# A helical minibinder against Immunity protein 8

The target is Immunity protein 8 from Amycolatopsis, and the sequence used here may cover only one domain of it.

Target sequence: MKPKVRYFDAVDADLDDFSPEDPEDFWVPIQVIVGPADDAKAEELIQFTVCTPKALQAAVAREGFLMGRSLVIVDSADMVRIKEFITTEIEKIEAPTYAGVGVQLAWLGNFEFEDNAIS

The binding site combines a patch of β-strands (R6, Y7, D9, Q31, I33, L45 and Q47) with loops spanning A10–D16, A40–E43 and E112–S119. The binder is a helical protein of 91 residues.

Starting binder sequence: HLTEEERELEKRRKRGVIAYNAYLVVRDWYLRNPGSEKAREAYERVKKLAKEGRSVSYDALMNLLEELKREPELRKRVKRLIKKLEKVEAE

Predicted structure:
């Protein structure tokens, strides 16, 4: 069973017209809709953060430490290529069951309604 | 070519993502203001709406976004979501 990427969106950016003030310094959380390649009606939302090394360095300076899960580290503001990379990495996944696909997806990104803030 | 049903499914998908983005905006506000009853109530309302996913109605989502836009801390991010929602509906 294999996943299919269906849609990208972001809270704080327009991914169809992505023009950060500094193309070498951005930090953009994104949402990706994914579902079984053979069932167009089933889907789930997975989150990544697309960031540059410069933005990552600033984040580490503020936080001290980052676990680094769900980061897509890039050296370019070329959102077309960034989407292509994420799509390729997701659609490489294959497992005997879709639950197994889900396990591999969870290794790459964060599923929706993951409540990390408190506990 | 997309059928009319496929186009409608894509619109609903996009609305669901916008609802989830609203949830993220309000969650951030609530986490920064844990003593605020207003932020807590907004967080619970938007979470419930976002969990509807593709079933979320345009009217319910737009009404909530317009309400949230009144909050100074949320205004910029919510205005962006309103524009996205209007664009999706116009497609």
């Amino acid at each position: 069973m294999k996943p299919k990427v269906r849609y990208f969106d972001a809270v704080d950016a327009d991914l169809d017209d992505f023009s950060p003030e500094d193309p070498e310094d951005f930090w953009v959380p994104i949402q990706v809709i994914v579902g079984p390649a053979d069932d167009a009606k089933a889907e789930e939302l997975i989150q990544f953060t697309v960031c540059t090394p410069k933005a990552l360095q600033a984040a580490v300076a503020r936080e001290g430490f980052l676990m680094g899960r769900s980061l897509v580290i890039v050296d370019s503001a070329d959102m077309v290529r960034i989407k292509e990379f994420i799509t390729t990495e997701i659609e490489k996944i294959e497992a005997p069951t879709y639950a197994g696909v889900g396990v591999q997806l969870a290794w790459l990104g964060n599923f929706e309604f993951e409540d990390n803030a408190i506990s | 070519h997309l059928t009319e049903e496929e186009r409608e499914l894509e619109k609903r998908r996009k609305r669901g993502v916008i609802a989830y983005n609203a949830y993220l905006v309000v969650r951030d506000w609530y986490l920064r203001n844990p003593g605020s009853e207003k932020a807590r109530e907004a967080y619970e309302r938007v979470k419930k709406l976002a969990k509807e996913g593709r079933s979320v109605s345009y009217d319910a989502l737009m009404n909530l976004l317009e309400e949230l836009k009144r909050e100074p801390e949320l205004r910029k991010r919510v205005k962006r979501l309103i524009k996205k929602l209007e664009k999706v509906e116009a497609e």

All structures and binding effects described here are computed predictions, not measurements. Each step mutates the working design, meaning the best binder so far, and is judged against it.

## Step 1: R54→D

The R54→D mutant is predicted to bind the target far less avidly than the working design. Binder R54, in a loop, forms a salt bridge with target E43 and a hydrogen bond to the backbone of target K41. With aspartate there, the binder can no longer be placed reliably. The likely reason is that a short, negative side chain cannot donate that hydrogen bond and would repel E43. R54 stays.

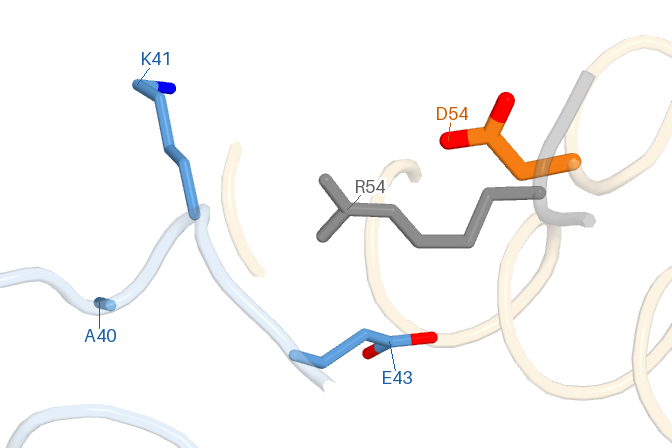
R54→D beside target A40, K41 and E43, with the old side chain in gray, the new one in orange and target residues in blue. Only one of the repeated predictions is pictured each time, with dashes for its possible hydrogen bonds; the text goes by what most predictions agree on, which may be fewer bonds.

## Step 2: V17→Y and R80→M

The binder is altered by V17→Y and R80→M, and its predicted grip loosens greatly. Binder V17, on helix 1, nestles against target Y7, D9 and I33, while R80, on helix 4, lies along target D12 and A13. The mutant has no well-defined binding mode. Tyrosine may be too large for the valine's space, and methionine removes a positive charge beside an acidic loop. Either could be responsible, and both are dropped.

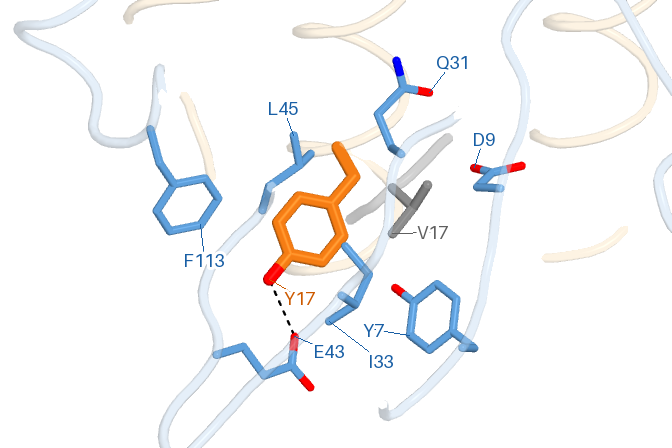
V17→Y among target Y7, D9, Q31, I33 and L45.

## Step 3: Y20→R

Owing to Y20→R, the modelled complex weakens. Binder Y20, on helix 1, touches target Q31, L45, Q47, E112 and F113, and hydrogen-bonds to Q47. The arginine variant's position on the target is uncertain. A flexible, charged chain is probably a poor substitute for a flat ring against leucine and phenylalanine, even with acidic E112 nearby. Y20 is retained.

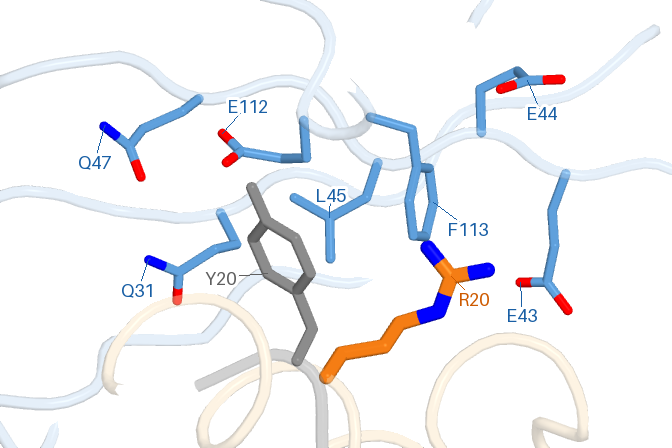
Y20→R with target Q31, L45, Q47, E112 and F113.

## Step 4: K51→E and R54→K

The K51→E, R54→K mutant is expected to bind more avidly than the working design. On binder helix 2, E51 rests against target F113 as the lysine did, so that contact survives a charge reversal. Binder K54 preserves the arginine's salt bridge to target E43 and its hydrogen bond to the K41 backbone, suggesting that either long, positive side chain can do this job.

Elsewhere, binder Y23 gains a hydrogen bond to target N116, and binder Y20 loses touch with target Q31. These small shifts neither explain the gain clearly nor single out one mutation. Both enter the working design.

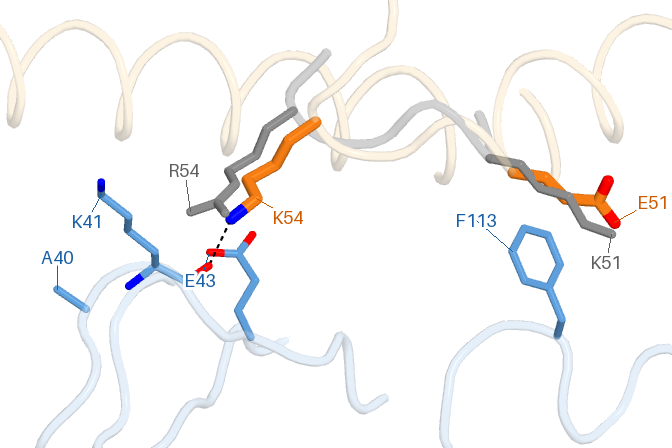
R54→K and K51→E with target A40, K41, E43 and F113.

## Step 5: E89→K

With E89→K, the binder's computed grip tightens. Position 89, near the end of helix 4, makes no lasting contact with the target as either residue. Elsewhere, binder N21 switches its hydrogen bond from target D9 to Q31, and binder R80 settles against target A13. A more positive binder may suit this acidic target, but no direct contact accounts for the result. K89 is carried forward.

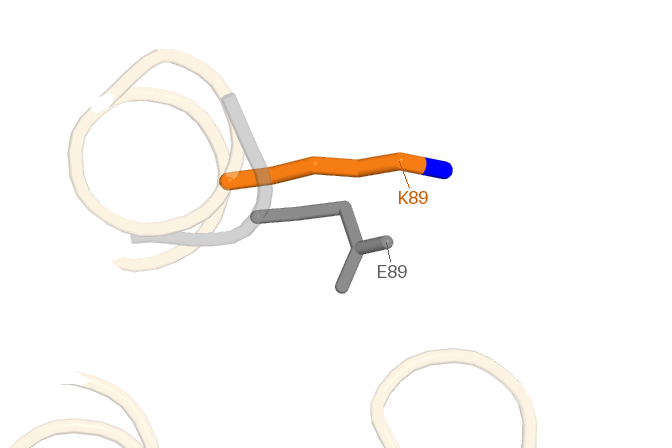
E89→K, with no target residue close enough to be drawn.

## Step 6: Y23→F and L24→A

Y23→F and L24→A together weaken the predicted complex sharply. Both lie on binder helix 1, where Y23 leans on target F113 and hydrogen-bonds to N116, and L24 just grazes target Q31 and Q47. No dependable arrangement emerges for the mutant. Phenylalanine lacks the hydroxyl for that hydrogen bond, and alanine removes bulk that may support neighbouring side chains. Their effects cannot be separated, and neither is kept.

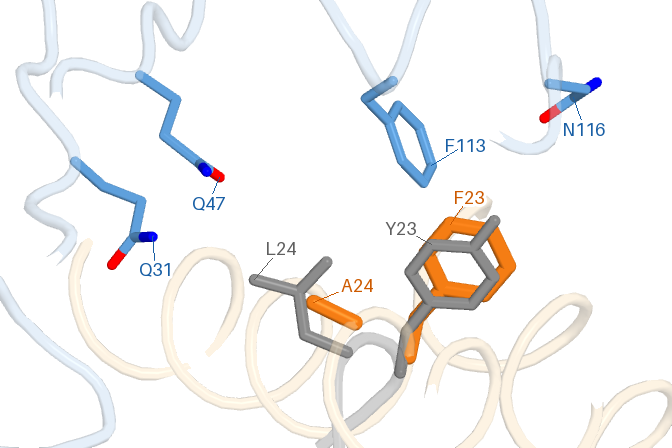
Y23→F and L24→A with target Q31, Q47, F113 and N116.

## Step 7: Y20→S

The Y20→S mutant is predicted to bind much less avidly than the working design. At this stage binder Y20 fits against target L45, Q47, E112 and F113 and hydrogen-bonds to the F113 backbone. Serine offers only a hydrogen bond to E112.

The interface also shifts. Binder R13 loses target R6 and I33, and binder K84 loses its hydrogen bond to the target A13 backbone. Binder V25 and R77 now touch target V11, and binder N21 bonds to target D9 again, but these do not compensate. Together with step 3, this suggests that the ring of Y20 helps seat the whole binder. The tyrosine stays.

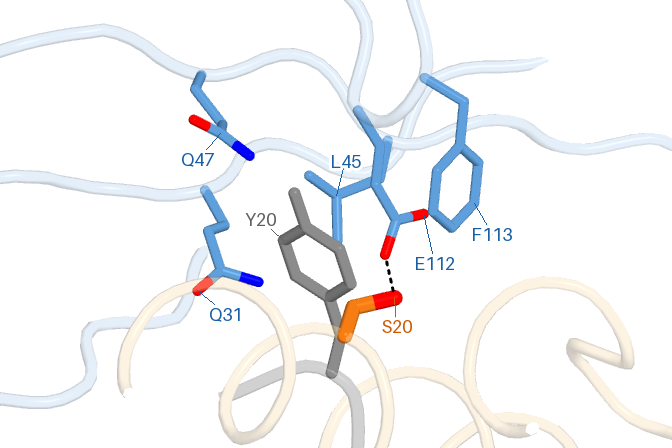
Y20→S with target Q31, L45, Q47, E112 and F113.

## Step 8: I18→L and K83→R

The binder is altered by I18→L and K83→R, which tightens its predicted hold. On helix 1, L18 only brushes target D9, as isoleucine did. On helix 4, K83 had no persistent partner, whereas R83 forms a salt bridge with target D14. Binder R80 also pairs with D14, binder K87 pairs with target D16, and binder K54 reaches target S119.

In exchange, binder Y20 loses its contact with target E112 and its bond to the F113 backbone, and binder Y23 slips off F113. Better charge pairing along the acidic loop is a plausible source of the gain, although R83 is not tested alone. Both mutations are adopted.

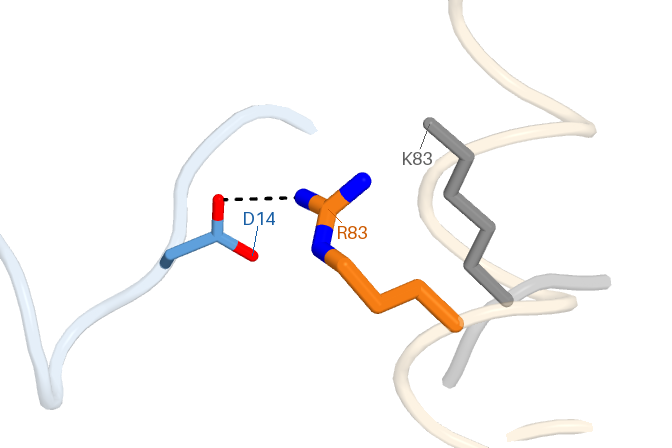
K83→R beside target D14.

## Step 9: K54→D and R80→K

Owing to K54→D and R80→K, the modelled complex weakens severely. Binder K54 had been pairing with target E43, bonding to the K41 backbone and touching S119. Binder R80 had been lying along target D12 and A13 and pairing with D14. The mutant has no trustworthy placement. Aspartate at 54 was very damaging alone in step 1 and could explain this result too, so little can be concluded about lysine at 80. Both are discarded.

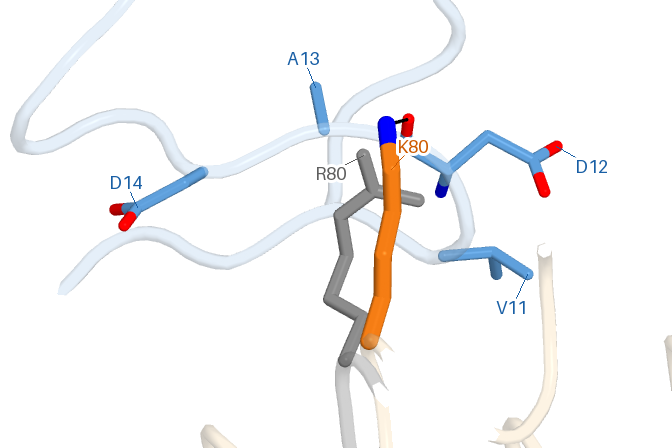
R80→K with target V11, D12, A13 and D14.

## Step 10: N21→S

The N21→S mutant is expected to bind more avidly than the working design. Binder N21, on helix 1, touches target V11 and hydrogen-bonds to Q31. Serine keeps the hydrogen bond and gives up the V11 contact. Nearby, binder V17 reaches target L45, and binder Y20 sits against target Q47 and E112, while binder K54 lets go of target S119. The smaller polar side chain may allow helix 1 to lie more snugly on the strands. S21 joins the working design.

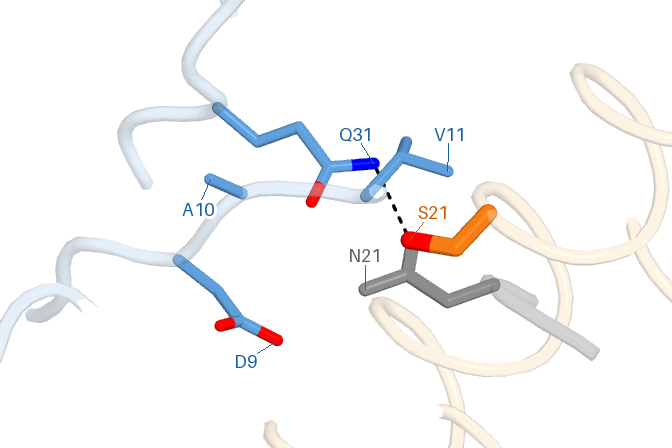
N21→S with target D9, A10, V11 and Q31.

## Step 11: R32→E and E52→M

After R32→E and E52→M, the binder's predicted grip is essentially unchanged. Neither position 32 on helix 1 nor position 52 on helix 2 engages the target consistently, before or after, which probably explains the tolerance. Binder S21 picks up a contact with target V11 without evident benefit. The working design stays as it is.

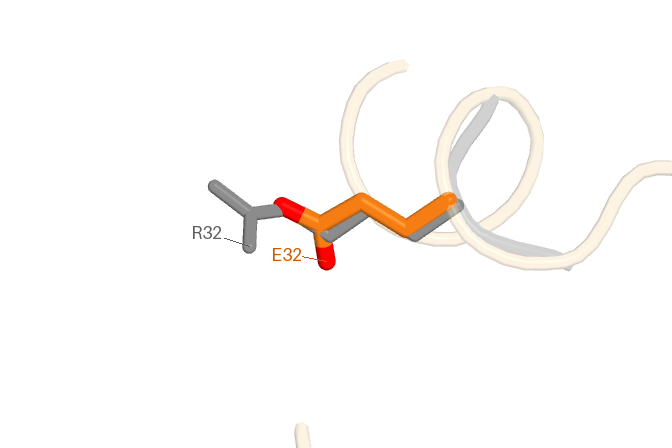
R32→E, with no target residue near enough to show.

## Step 12: Y30→F and K47→L

With Y30→F and K47→L, the computed complex holds about as well as before. Binder Y30, on helix 1, touches target I118, and phenylalanine loses that contact. Binder K47, on helix 2, only skims target F113 and S119, whereas leucine makes a firmer nonpolar contact with F113. The loss and gain may cancel, or both may be minor. Neither mutation is taken up.

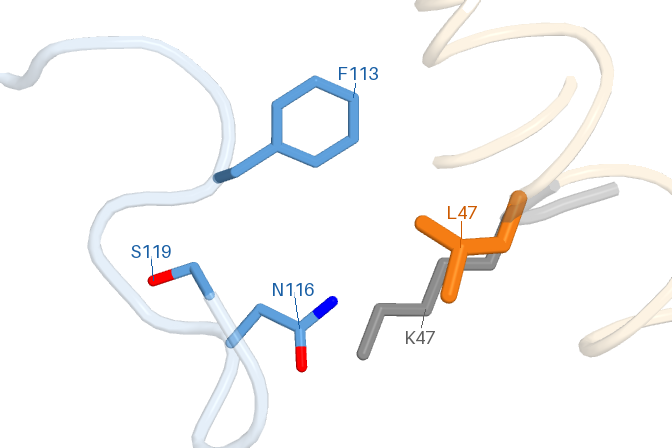
K47→L with target F113, N116 and S119.

## Step 13: R77→H

The R77→H mutant is predicted to bind far less avidly than the working design. Binder R77, on helix 4, forms a salt bridge with target D12. Histidine is shorter and mostly uncharged at neutral pH, and it makes only glancing contact with target V11 and D12. On helix 1, binder V17 also loses target L45, and binder Y20 loses its bond to the target F113 backbone, which it had regained. The salt bridge thus appears to steady the interface well beyond its own loop. R77 stays.

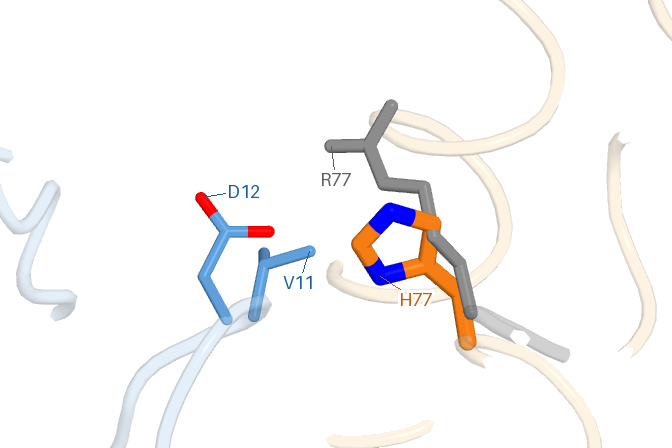
R77→H beside target V11 and D12.

## Step 14: R32→E

The binder is altered by R32→E alone, and its expected hold stays about the same. Neither side chain has a stable partner on the target at this helix 1 position. Comparison with step 11 suggests that E52→M was close to neutral too. It also shows that making the binder more negative need not carry a predicted cost, which cautions against reading step 5 as a simple rule about net charge. R32 remains.

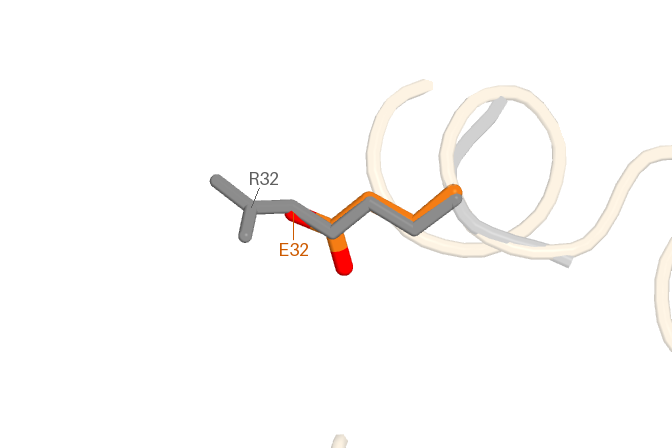
R32→E, with no target residue within drawing range.

## Step 15: Y23→H and R27→I

Owing to Y23→H and R27→I, the predicted complex weakens. On binder helix 1, Y23 is again resting on target F113, and R27 lightly brushes the target stretch from D115 to I118. Neither replacement keeps a regular contact. Binder V17 also parts from target L45, and binder Y20 loses its contact with target Q47 and its bond to the F113 backbone.

Histidine's smaller ring may cover F113 poorly, and isoleucine lacks arginine's reach and charge near D115. As in step 6, the change at 23 is not isolated. Both mutations are dropped.

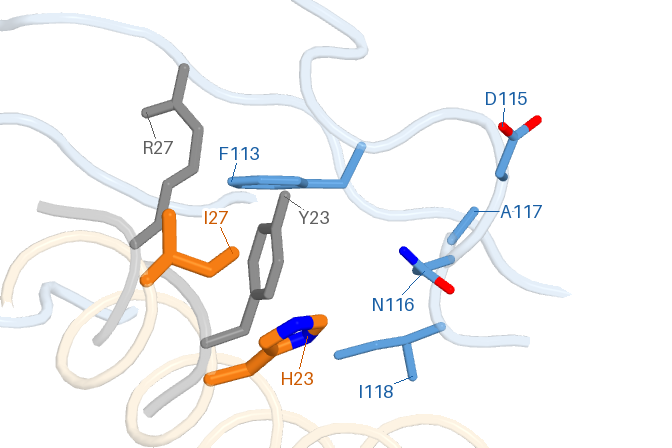
R27→I and Y23→H with target F113, D115, N116, A117 and I118.

## Step 16: K48→A

The K48→A mutant is predicted to bind much as the working design does. Position 48, on binder helix 2, has no sustained target contact with either side chain. Alanine suits a helix and removes no interface interaction here. With nothing gained, K48 is kept.

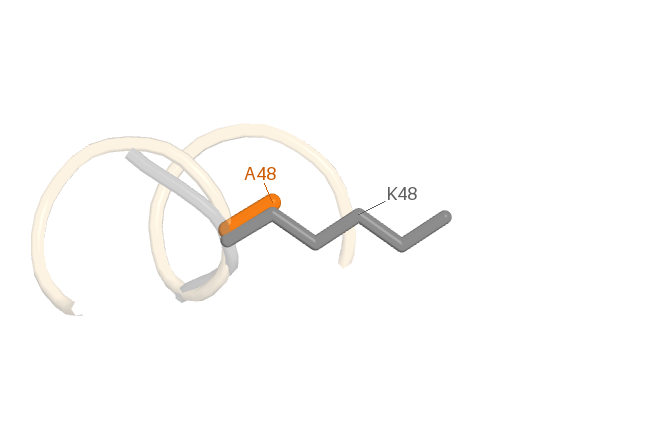
K48→A, with no target residue close enough to appear.

## Step 17: E10→S

E10→S leaves the binder's modelled grip much as it was. Although position 10 is on helix 1, one turn from the interface residue R13, neither glutamate nor serine holds on to the target. Removing this negative charge brings no clear benefit, and E10 remains.

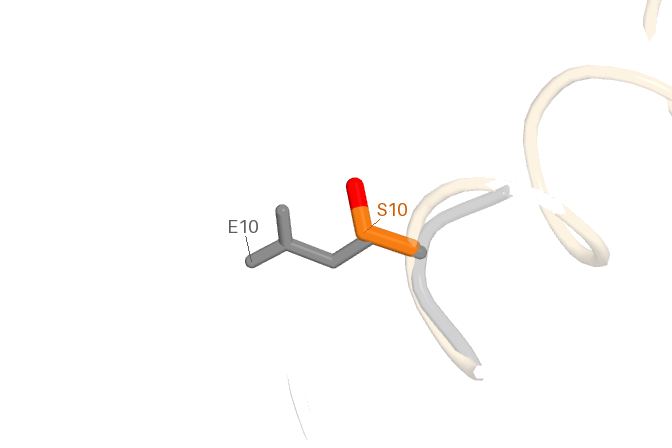
E10→S, with no target residue near enough to be drawn.

## Step 18: Y20→W and K84→V

With Y20→W and K84→V, the computed complex becomes much weaker. Binder Y20 had been lodged against target L45, Q47, E112 and F113, hydrogen-bonding to Q47 and the F113 backbone. Binder K84, on helix 4, had formed a salt bridge with target D9 and hydrogen bonds to the A10 and A13 backbones.

How the mutant would sit on the target is unresolved. Tryptophan is aromatic but bulkier and lacks the hydroxyl, while valine can make none of the lysine's polar interactions. Either change could be costly, and neither is kept.

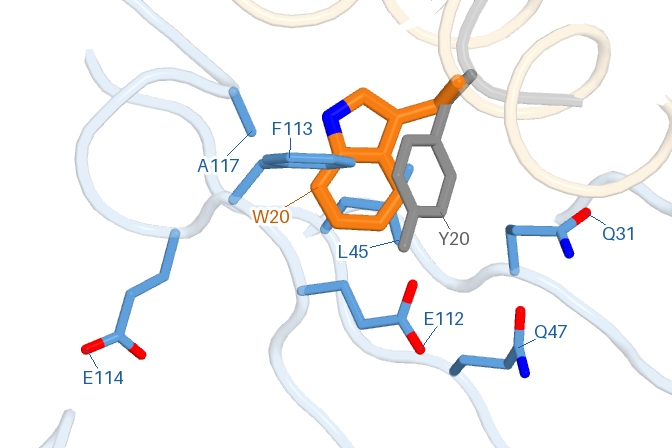
Y20→W with target Q31, L45, Q47, E112 and F113.

## Step 19: K79→E

The K79→E mutant is expected to bind about as avidly as the working design. Position 79 lies on binder helix 4 between R77 and R80, yet neither lysine nor glutamate there makes a lasting target contact. Charge on this helix seems to matter mainly where it faces the target. K79 stays.

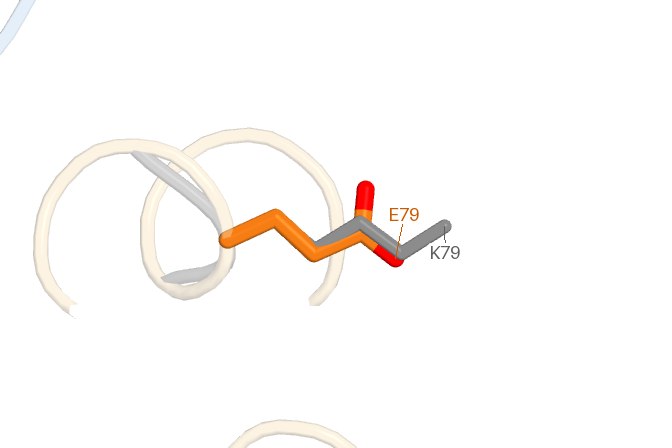
K79→E, with no target residue close enough to show.

## The resulting design

The best design is the one reached in step 10, carrying I18→L, N21→S, K51→E, R54→K, K83→R and E89→K. It is predicted to bind far better than the starting binder, and its interface is modelled with confidence.

Final binder sequence: HLTEEERELEKRRKRGVLAYSAYLVVRDWYLRNPGSEKAREAYERVKKLAEEGKSVSYDALMNLLEELKREPELRKRVKRLIRKLEKVKAE

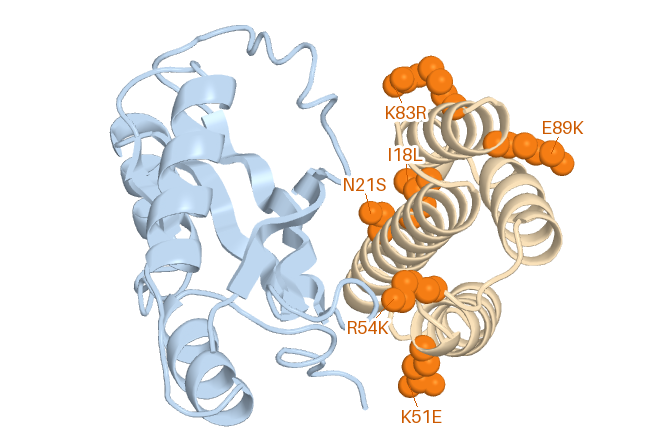
The whole final complex, with the target in pale blue, the binder in pale orange and side chains that differ from the start as orange spheres.

## What this target wants from a binder

The predictions favor a helix laid across the target's strands, with tyrosine at binder position 20 fitting against target L45, Q47, E112 and F113. Arginine and serine there each weaken predicted binding, and tryptophan fares poorly in a double mutant. Beside it, the favored design has a small polar serine at 21 bonding to target Q31 and a compact valine at 17 against target Y7, D9, I33 and L45. Binder Y23, A50 and E51 surround target F113, while binder Y30, L31 and Y43 meet target I118. The case for V17 and Y23 rests on paired mutations and is less certain.

The predictions also favor long, positive side chains placed opposite the target's carboxylates. Binder position 54 accepts lysine or arginine for target E43, which also pairs with the untested binder R13. On helix 4, binder R77 pairs with target D12, R80 and R83 with D14, and K84 with D9.

The clearest things to avoid are aspartate at 54, histidine at 77 and loss of the ring at 20. Changes at the non-contacting binder positions 10, 32, 48, 52 and 79 make little predicted difference, although the gain from K89 shows that a residue outside the interface can still matter.